A helical minibinder for pyruvate formate-lyase-activating enzyme

The starting design was a 64-residue minibinder that laid its second and third helices against the pyruvate formate-lyase-activating enzyme of Clostridium pasteurianum.

Target sequence: MVMGRIHSIESMGLVDGPGIRTVVFFQGCGLRCSYCHNPDTWNMAGGKELTAEELLKKLLRFKPYFDRSGGGVTFSGGEVLLQPEFLIDILKLCKEQGIHTAIDTAGYGYGNYEEILKHTDLVLLDIKHVDDDGYKCITGKGKRGFDDFLKAVENIGVKVWIRHVIVPTLTDSKENIRKLANIIKNIRNVEKVELLPYHTLGINKYEKLNLDYKLRDIEAMDKEKRKKLEKYLKELLE

Starting binder: GVEELLEMEPEDITIDDVAGFNESDFDKAIRYALKYHKEGDTRKAKAALKIAMVVFLYLEKMNQ

Folding the sequences together gives this model.
């Protein structure tokens, strides 16, 4: 019986997939993204242990909301790909119950990606950066792990919503947007693309955890510049 | 009705506010949550979600 580790469950949300979503935050992440809003999920040993069956029991309470809204469950975190056996188990259980599933991931995990994706209805894919140097700068890891996950996404053809955080000086150039567009064009089944503005709202979590916030000197993303970049990206994808 | 409760802050809405509500009110609250989310009205979207939650709890209680 495979145990999983979760940080928390957000009962109902509207931003992490279609309809009303219950969001399950997995505990543990292999990345140290400089703009991470959930540093309390980084620790591999934190959170609560449970079986996929115990988790399903908690999720079933929300099925009436899913059924009426076109919603379902979004597995987020930390990084869900670090618990592949548990993830596969809960994905299969949700499928048996007719619950729509999404995974919210940076694409950095321990493999077995095609088995995970075969049981997943939607991937919320966070493209941290468009090249290896930028990926290392933002996440602390090279981009190869993400590229391997992306190959599995293409092989399965799962539906994808793309997310990319626009951070002043790091990802806010037209060249970055052109490279991002090239990556997106090679993904077979993209339904939605979002450029998310960098915000400083998560800094309090870093203080509570006595963690260094690497972007303390970076201002929040200018709204008008983000809108211009979003328009430019849309034109490139047409 | 649901419309009056949408003017409240989400945290102020309780199960006592929805006495007498039915499944039609539950469906309406869900539709409002999706509508206001699409429109970018975060407060009303959250209020509508809260209304849906407390109506559901109320209906569960009434079916015991």
């Amino acid at each position: 019986m495979v145990m999983g580790r979760i940080h928390s469950i957000e009962s109902m949300g509207l931003v992490d997939g279609p309809g009303i979503r219950t969001v399950v935050f997995f505990q543990g992440c292999g990345l140290r993204c400089s703009y991470c809003h959930n540093p309390d999920t980084w620790n591999m040993a934190g959170g609560k242990e449970l079986t996929a069956e115990e988790l399903l029991k908690k999720l079933l309470r929300f099925k009436p909301y899913f059924d009426r809204s076109g919603g379902g469950v979004t597995f987020s975190g930390g990084e869900v790909l670090l618990q592949p056996e548990f993830l596969i188990d809960i994905l299969k259980l949700c499928k048996e119950q007719g619950i729509h599933t999404a995974i919210d991931t940076a694409g950095y995990g321990y493999g077995n990606y095609e088995e995970i994706l075969k049981h997943t209805d939607l991937v919320l894919l966070d493209i941290k950066h468009v090249d290896d140097d930028g990926y290392k700068c933002i996440t602390g890891k090279g981009k190869r792990g993400f590229d391997d996950f992306l190959k599995a996404v293409e092989n399965i053809g799962v539906k994808v919503w793309i997310r990319h955080v626009i951070v002043p000086t790091l990802t806010d150039s037209k060249e970055n947007i052109r490279k991002l567009a090239n990556i997106i064009k090679n993904i077979r089944n993209v339904e939605k693309v979002e450029l998310l503005p960098y915000h400083t709202l998560g800094i309090n979590k870093y203080e509570k955890l006595n963690l260094d916030y690497k972007l303390r000197d970076i201002e929040a993303m200018d709204k008008e510049k983000r809108k211009k970049l979003e328009k430019y990206l849309k034109e490139l994808l047409e | 009705g649901v419309e009056e409760l949408l003017e409240m802050e989400p945290e102020d809405i309780t199960i006592d506010d929805v006495a007498g509500f039915n499944e039609s009110d539950f469906d309406k609250a869900i539709r409002y949550a999706l509508k206001y989310h699409k429109e970018g009205d975060t407060r009303k979207a959250k209020a509508a979600l809260k209304i849906a939650m407390v109506v559901f709890l109320y209906l569960e209680k009434m079916n015991q």

Every structure and outcome here was computed, with each verdict resting on a predicted interface and none on an experiment.

The target offered a largely hydrophobic loop surface, formed by Met12, Gly13, Leu14, Val15, Gly19 and Ile20, beside a helical stretch bearing Arg61, Phe62, Tyr65, Arg68 and Ser69. On the binder's second helix, Glu23 and Asp27 formed salt bridges with target Arg68, while Phe26 lay against target Tyr65 and Arg68. Binder Ile30 and Leu34 spanned the two surfaces, and His37 hydrogen-bonded to the backbone of target Leu14. From the binder's third helix, Leu49 and Met53 covered target Met12, and Phe56 rested on target Pro64 and Tyr65. Each variant was made by replacing binder residues in the working design, the best one found up to that point.

1. The first variant had tryptophan in place of Phe26, tyrosine in place of His37, valine in place of Leu49 and methionine in place of Phe56. Predicted affinity was essentially unchanged, and the starting design stayed. Trp26 reached target Pro64 as Met56 let go of it, Tyr37 lacked the hydrogen bond to target Leu14, and the shorter Val49 no longer reached target Ile20. Binder Glu23 also lost its salt bridge, though a new backbone hydrogen bond between binder Ala52 and target Tyr65 may have helped offset these losses.

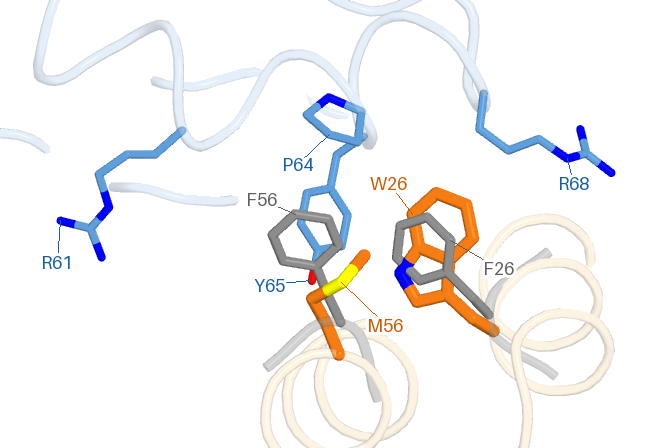
Tryptophan in place of Phe26 and methionine in place of Phe56 near target Pro64, Tyr65 and Arg68, with old side chains gray, new ones orange and target residues blue. Here and below, any dashes link polar atoms that lie close in one sampled model; the text goes by what most predictions agree on, which may be fewer bonds.

2. Methionine in place of Phe26, with leucine in place of Phe56, gave a poorer predicted binder and was dropped. Leu56 kept both of the phenylalanine's partners, but Met26 touched only target Arg68. Removing both rings probably left target Tyr65 less well covered.

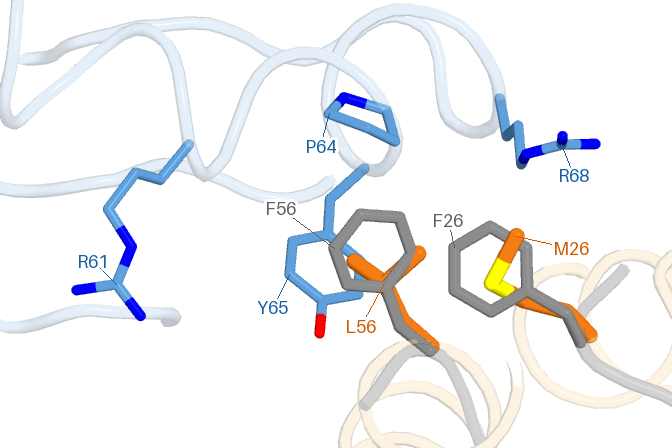
Leucine in place of Phe56 and methionine in place of Phe26, beside target Pro64, Tyr65 and Arg68.

3. Phenylalanine in place of both His37 and Leu49, together with tryptophan in place of Glu60, was predicted to destabilize the complex severely. No reliable binding mode emerged, so there were no new contacts to read. Leu49 had fitted among target Met12, Leu14 and Ile20, where a rigid ring may have been too bulky.

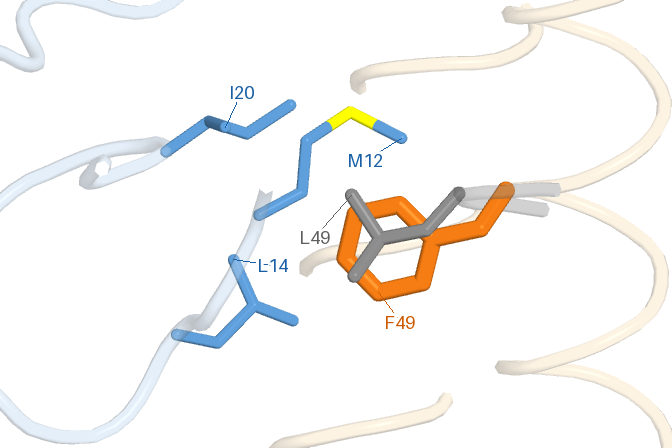
Phenylalanine in place of Leu49, with target Met12, Leu14 and Ile20.

4. With asparagine in place of His37, threonine in place of Val55 and glutamate in place of Leu57, the predicted effect was neutral, and nothing was carried forward. Asn37 preserved the hydrogen bond to the backbone of target Leu14 but lost touch with target Val15. Positions 55 and 57 made no consistent contact before or after, and a new salt bridge from binder Glu60 to target Arg61 came with no net gain.

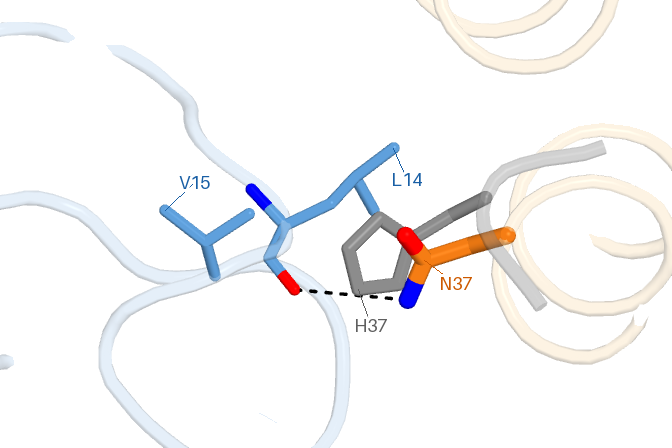
Asparagine in place of His37, next to target Leu14 and Val15.

5. Next came serine in place of Asp27, glutamate in place of Met53 and histidine in place of Phe56. The combination was expected to enhance affinity and became the working design. Ser27 exchanged the salt bridge to target Arg68 for a hydrogen bond, and Glu53 still lay against target Met12. His56 kept a ring on target Tyr65 and added a hydrogen bond to it. That suits tyrosine's mixed aromatic and polar character, though no single replacement could be credited.

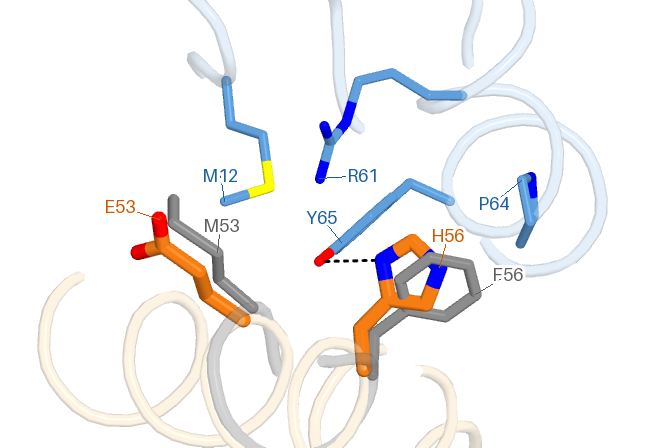
Histidine in place of Phe56 and glutamate in place of Met53, with target Met12, Arg61 and Tyr65.

6. This variant carried asparagine in place of His37, glutamine in place of Lys44, leucine in place of Ala52 and methionine in place of Glu53. The predicted effect was strongly negative. Asn37 and Met53 kept their predecessors' contacts, Gln44 stayed off the interface, and Leu52 settled against target Tyr65. Elsewhere, however, binder Phe26 left target Pro64, binder Ile30 left target Tyr65, and binder Ser27 lost its hydrogen bond, suggesting a less well seated second helix.

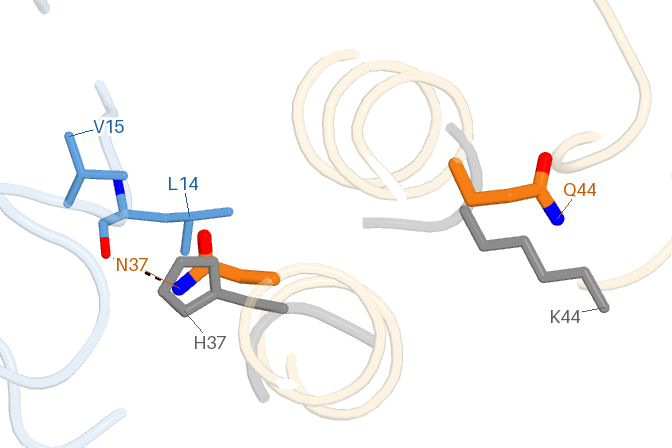
Asparagine in place of His37 and glutamine in place of Lys44, shown with target Leu14 and Val15.

7. Asparagine in place of His37 and leucine in place of Ala52 were tried again, now with methionine in place of Phe26 and tyrosine in place of Val55. This was a slightly better predicted binder and took over as the working design. Leu52 met target Met12, which alanine had not reached, and Asn37 held the backbone hydrogen bond. Met26 gave up target Pro64, while Tyr55 only grazed target Tyr65. Binder Ala33, Leu49 and His56 picked up target Leu14, Gly13 and Arg61, respectively, so the small gain may have come from a closer overall fit.

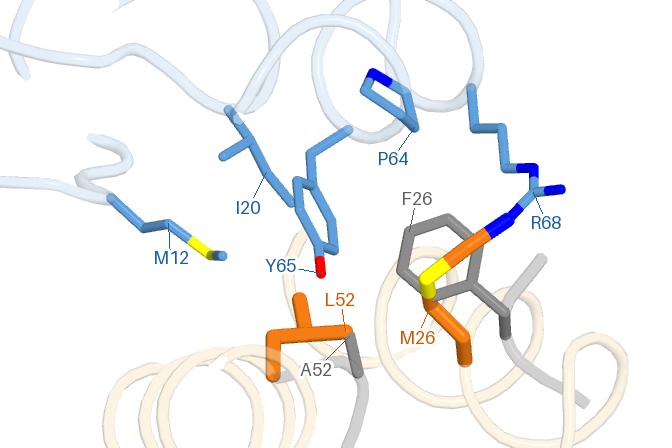
Methionine in place of Phe26 and leucine in place of Ala52, among target Met12, Ile20, Tyr65 and Arg68.

8. Glutamine in place of Ser27, leucine in place of Ile30, methionine in place of Glu53 and valine in place of His56 were together expected to reduce affinity sharply. Gln27, like the serine, only brushed target Arg68. Leu30 kept the same partners, and Met53 added target Phe62. Val56, however, lost target Arg61 and the hydrogen bond to target Tyr65, and binder Ala33, Leu34 and Leu49 each shed a contact. Valine may have been too short here, although this was also the second steep decline to involve removing Glu53.

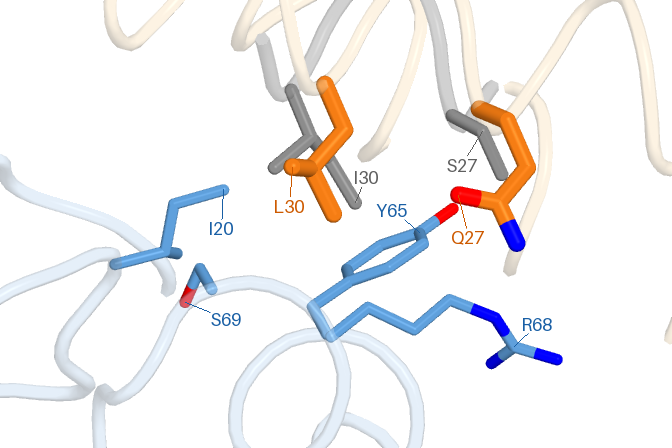
Leucine in place of Ile30 and glutamine in place of Ser27, with target Ile20, Tyr65, Arg68 and Ser69.

9. Tyrosine in place of Met26 and leucine in place of Ile30 made a much poorer predicted binder, one that could not be placed on the target with confidence. Both original residues had lain against target Tyr65 and Arg68. Since position 26 had accommodated rings earlier, suspicion fell on the altered branching at position 30, though neither replacement was tested alone.

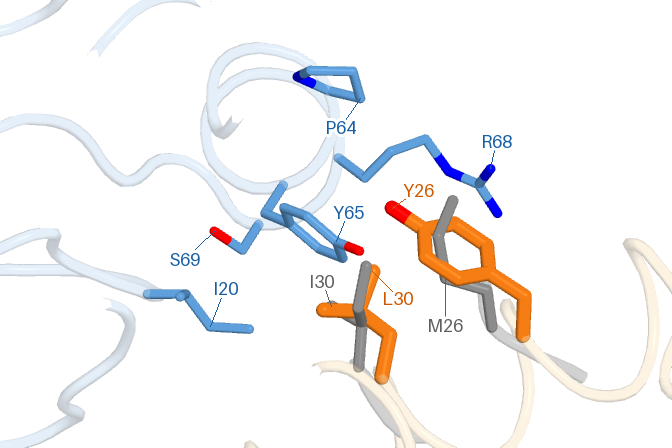
Leucine in place of Ile30 and tyrosine in place of Met26, near target Ile20, Tyr65 and Arg68.

10. Histidine in place of Ile30 was combined with tryptophan in place of Asn37, leucine in place of Ala45 and glutamine in place of Leu49. The set was predicted to destabilize the complex greatly, and the binder's position became uncertain. Ile30 and Leu49 had both covered target Ile20, and polar groups there would plausibly have shed water without finding hydrogen-bond partners.

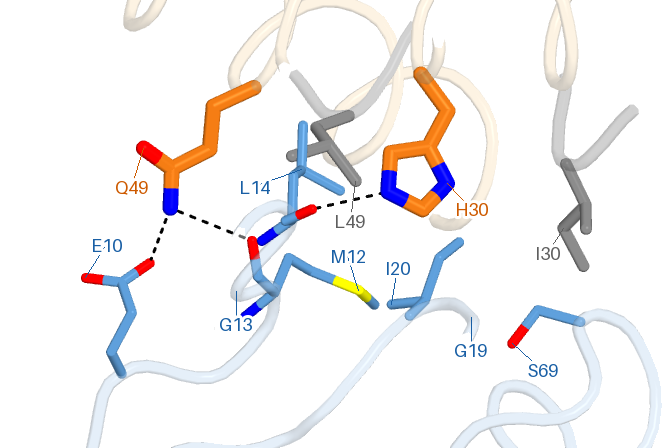
Glutamine in place of Leu49 and histidine in place of Ile30, with target Met12, Leu14, Ile20 and Ser69.

11. For methionine in place of Asn37 and glutamine in place of Glu60, the predicted effect was negative. Met37 gained target Val15 but could not hydrogen-bond to the backbone of target Leu14, while position 60 remained at the fringe of target Arg61. Binder Leu49 and Glu53 also came away from target Met12. That may have mattered too, since variant 1 had lost the same hydrogen bond at no net cost.

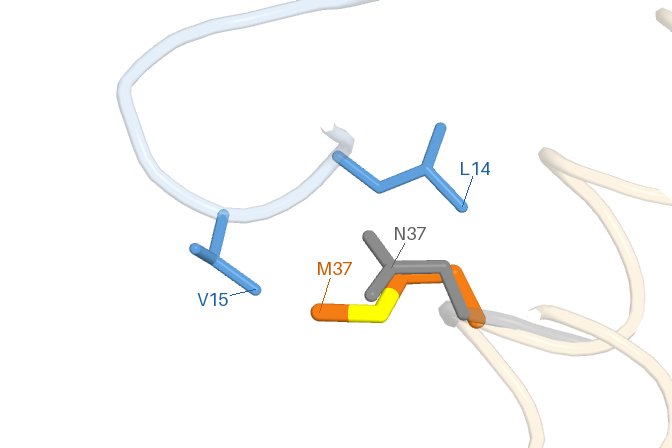
Methionine in place of Asn37, beside target Leu14 and Val15.

12. A variant with tryptophan in place of Ser27, threonine in place of Leu34 and tyrosine in place of Leu49 was expected to reduce affinity drastically. It yielded no trustworthy model of the complex. A ring at position 49 may again have crowded the target's loops, and threonine may have been too short to span target Gly19 and Ser69 as Leu34 had.

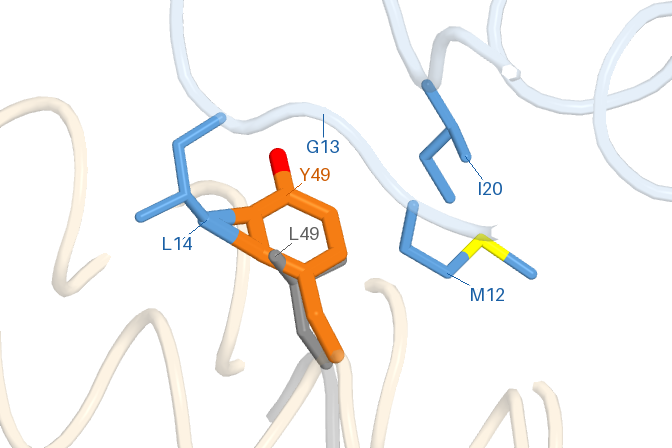
Tyrosine in place of Leu49, with target Met12, Gly13, Leu14 and Ile20.

13. Isoleucine in place of Pro10 and leucine in place of His56 were predicted to stabilize the complex, and both entered the working design. Position 10, in a binder loop, made no lasting target contact either way. Leu56 kept the histidine's contacts with target Arg61, Phe62 and Tyr65, and both it and binder Leu52 made backbone hydrogen bonds with that tyrosine. Binder Glu23 also gained packing against target Arg68. Leucine probably suited the aromatic patch, but its presence in variant 2 suggested that any benefit depended on its neighbours.

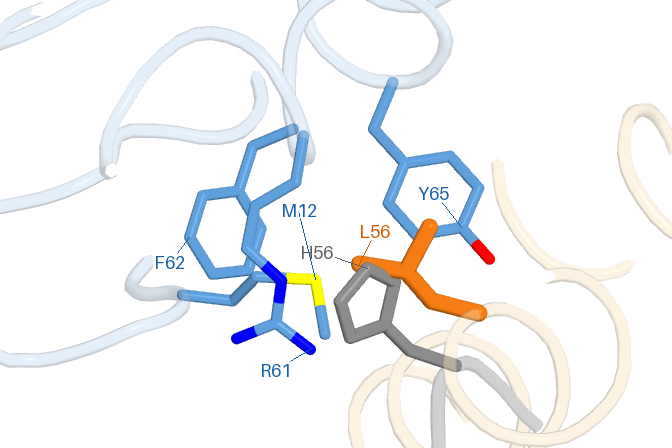
Leucine in place of His56, near target Met12, Arg61, Phe62 and Tyr65.

14. Lysine in place of Glu23, tyrosine in place of Glu53, isoleucine in place of Tyr55 and serine in place of Glu60 produced a far poorer predicted binder. Positions 53 and 55 kept their contacts, but the salt bridges to target Arg68 and Arg61 disappeared, and Lys23 set a positive charge beside the former. Binder Ser27 and Leu56 also lost their hold on these arginines. Poorer charge complementarity was the likeliest explanation.

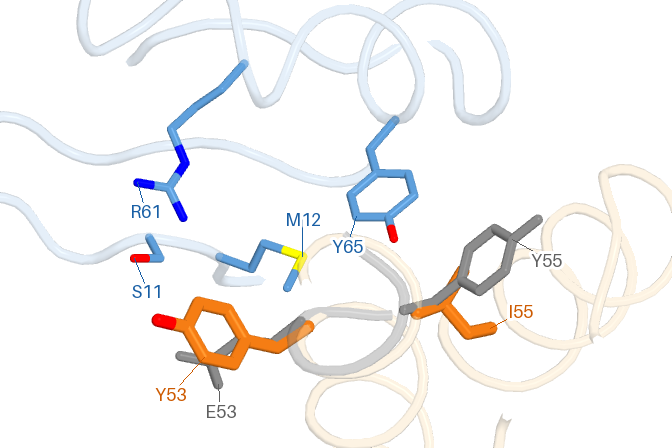
Tyrosine in place of Glu53 and isoleucine in place of Tyr55, with target Met12, Arg61 and Tyr65.

15. This variant had glutamine in place of Leu34, isoleucine in place of Asn37, phenylalanine in place of Leu49 and glutamate in place of Leu56. Its predicted effect was heavily negative, and no dependable arrangement of the two chains emerged. Three interface leucines and the side chain that hydrogen-bonded to target Leu14 had gone at once, so the cause could not be assigned.

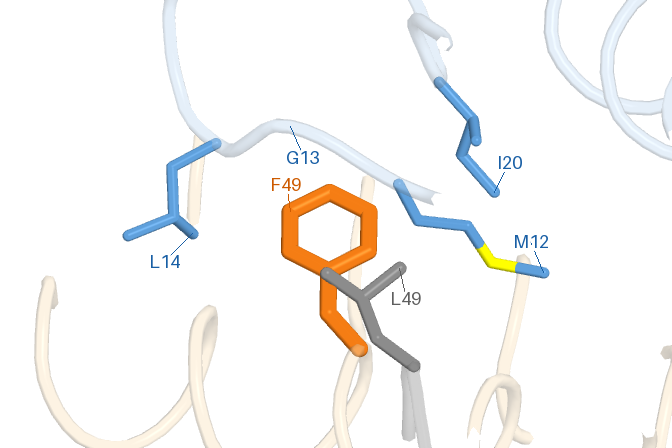
Phenylalanine in place of Leu49, among target Met12, Gly13, Leu14 and Ile20.

The best design overall was variant 13, a far better predicted binder than the start, with a confidently modelled interface. It had accumulated Ile10, Met26, Ser27, Asn37, Leu52, Glu53, Tyr55 and Leu56 through variants 5, 7 and 13.

Final binder: GVEELLEMEIEDITIDDVAGFNESDMSKAIRYALKYNKEGDTRKAKAALKILEVYLLYLEKMNQ

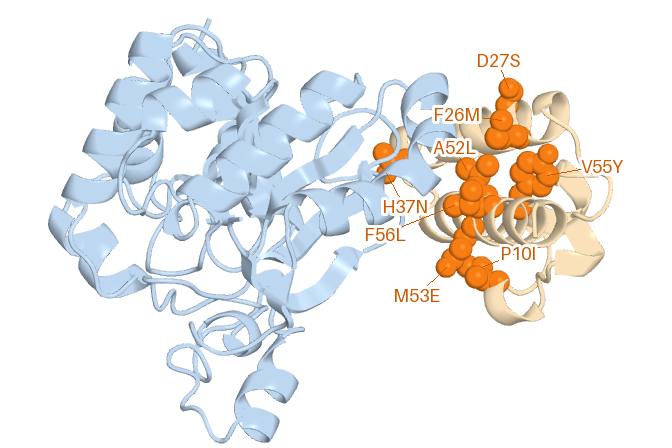
The final complex, with the target pale blue, the binder pale orange and side chains that differ from the start as orange spheres.

Because replacements always came in groups, preferences at single positions remain inferences. The predictions favored an aliphatic centre on the binder: Ile30 and Leu34 bridging the target's loops and helical stretch, Leu49 and Leu52 over target Met12, and Met26 and Leu56 against target Tyr65. Around it they favored polar binder residues, with asparagine or histidine at 37 for the backbone of target Leu14, Glu23 and Ser27 for target Arg68, and Glu60 for target Arg61. Keeping binder Glu53 was also favored, though its contact with target Met12 did not explain why. They argued against rings or a polar side chain at binder position 49, even a conservative replacement at 30, polar residues at 34, valine or glutamate at 56, and stripping away or reversing the negative charges facing the target's arginines.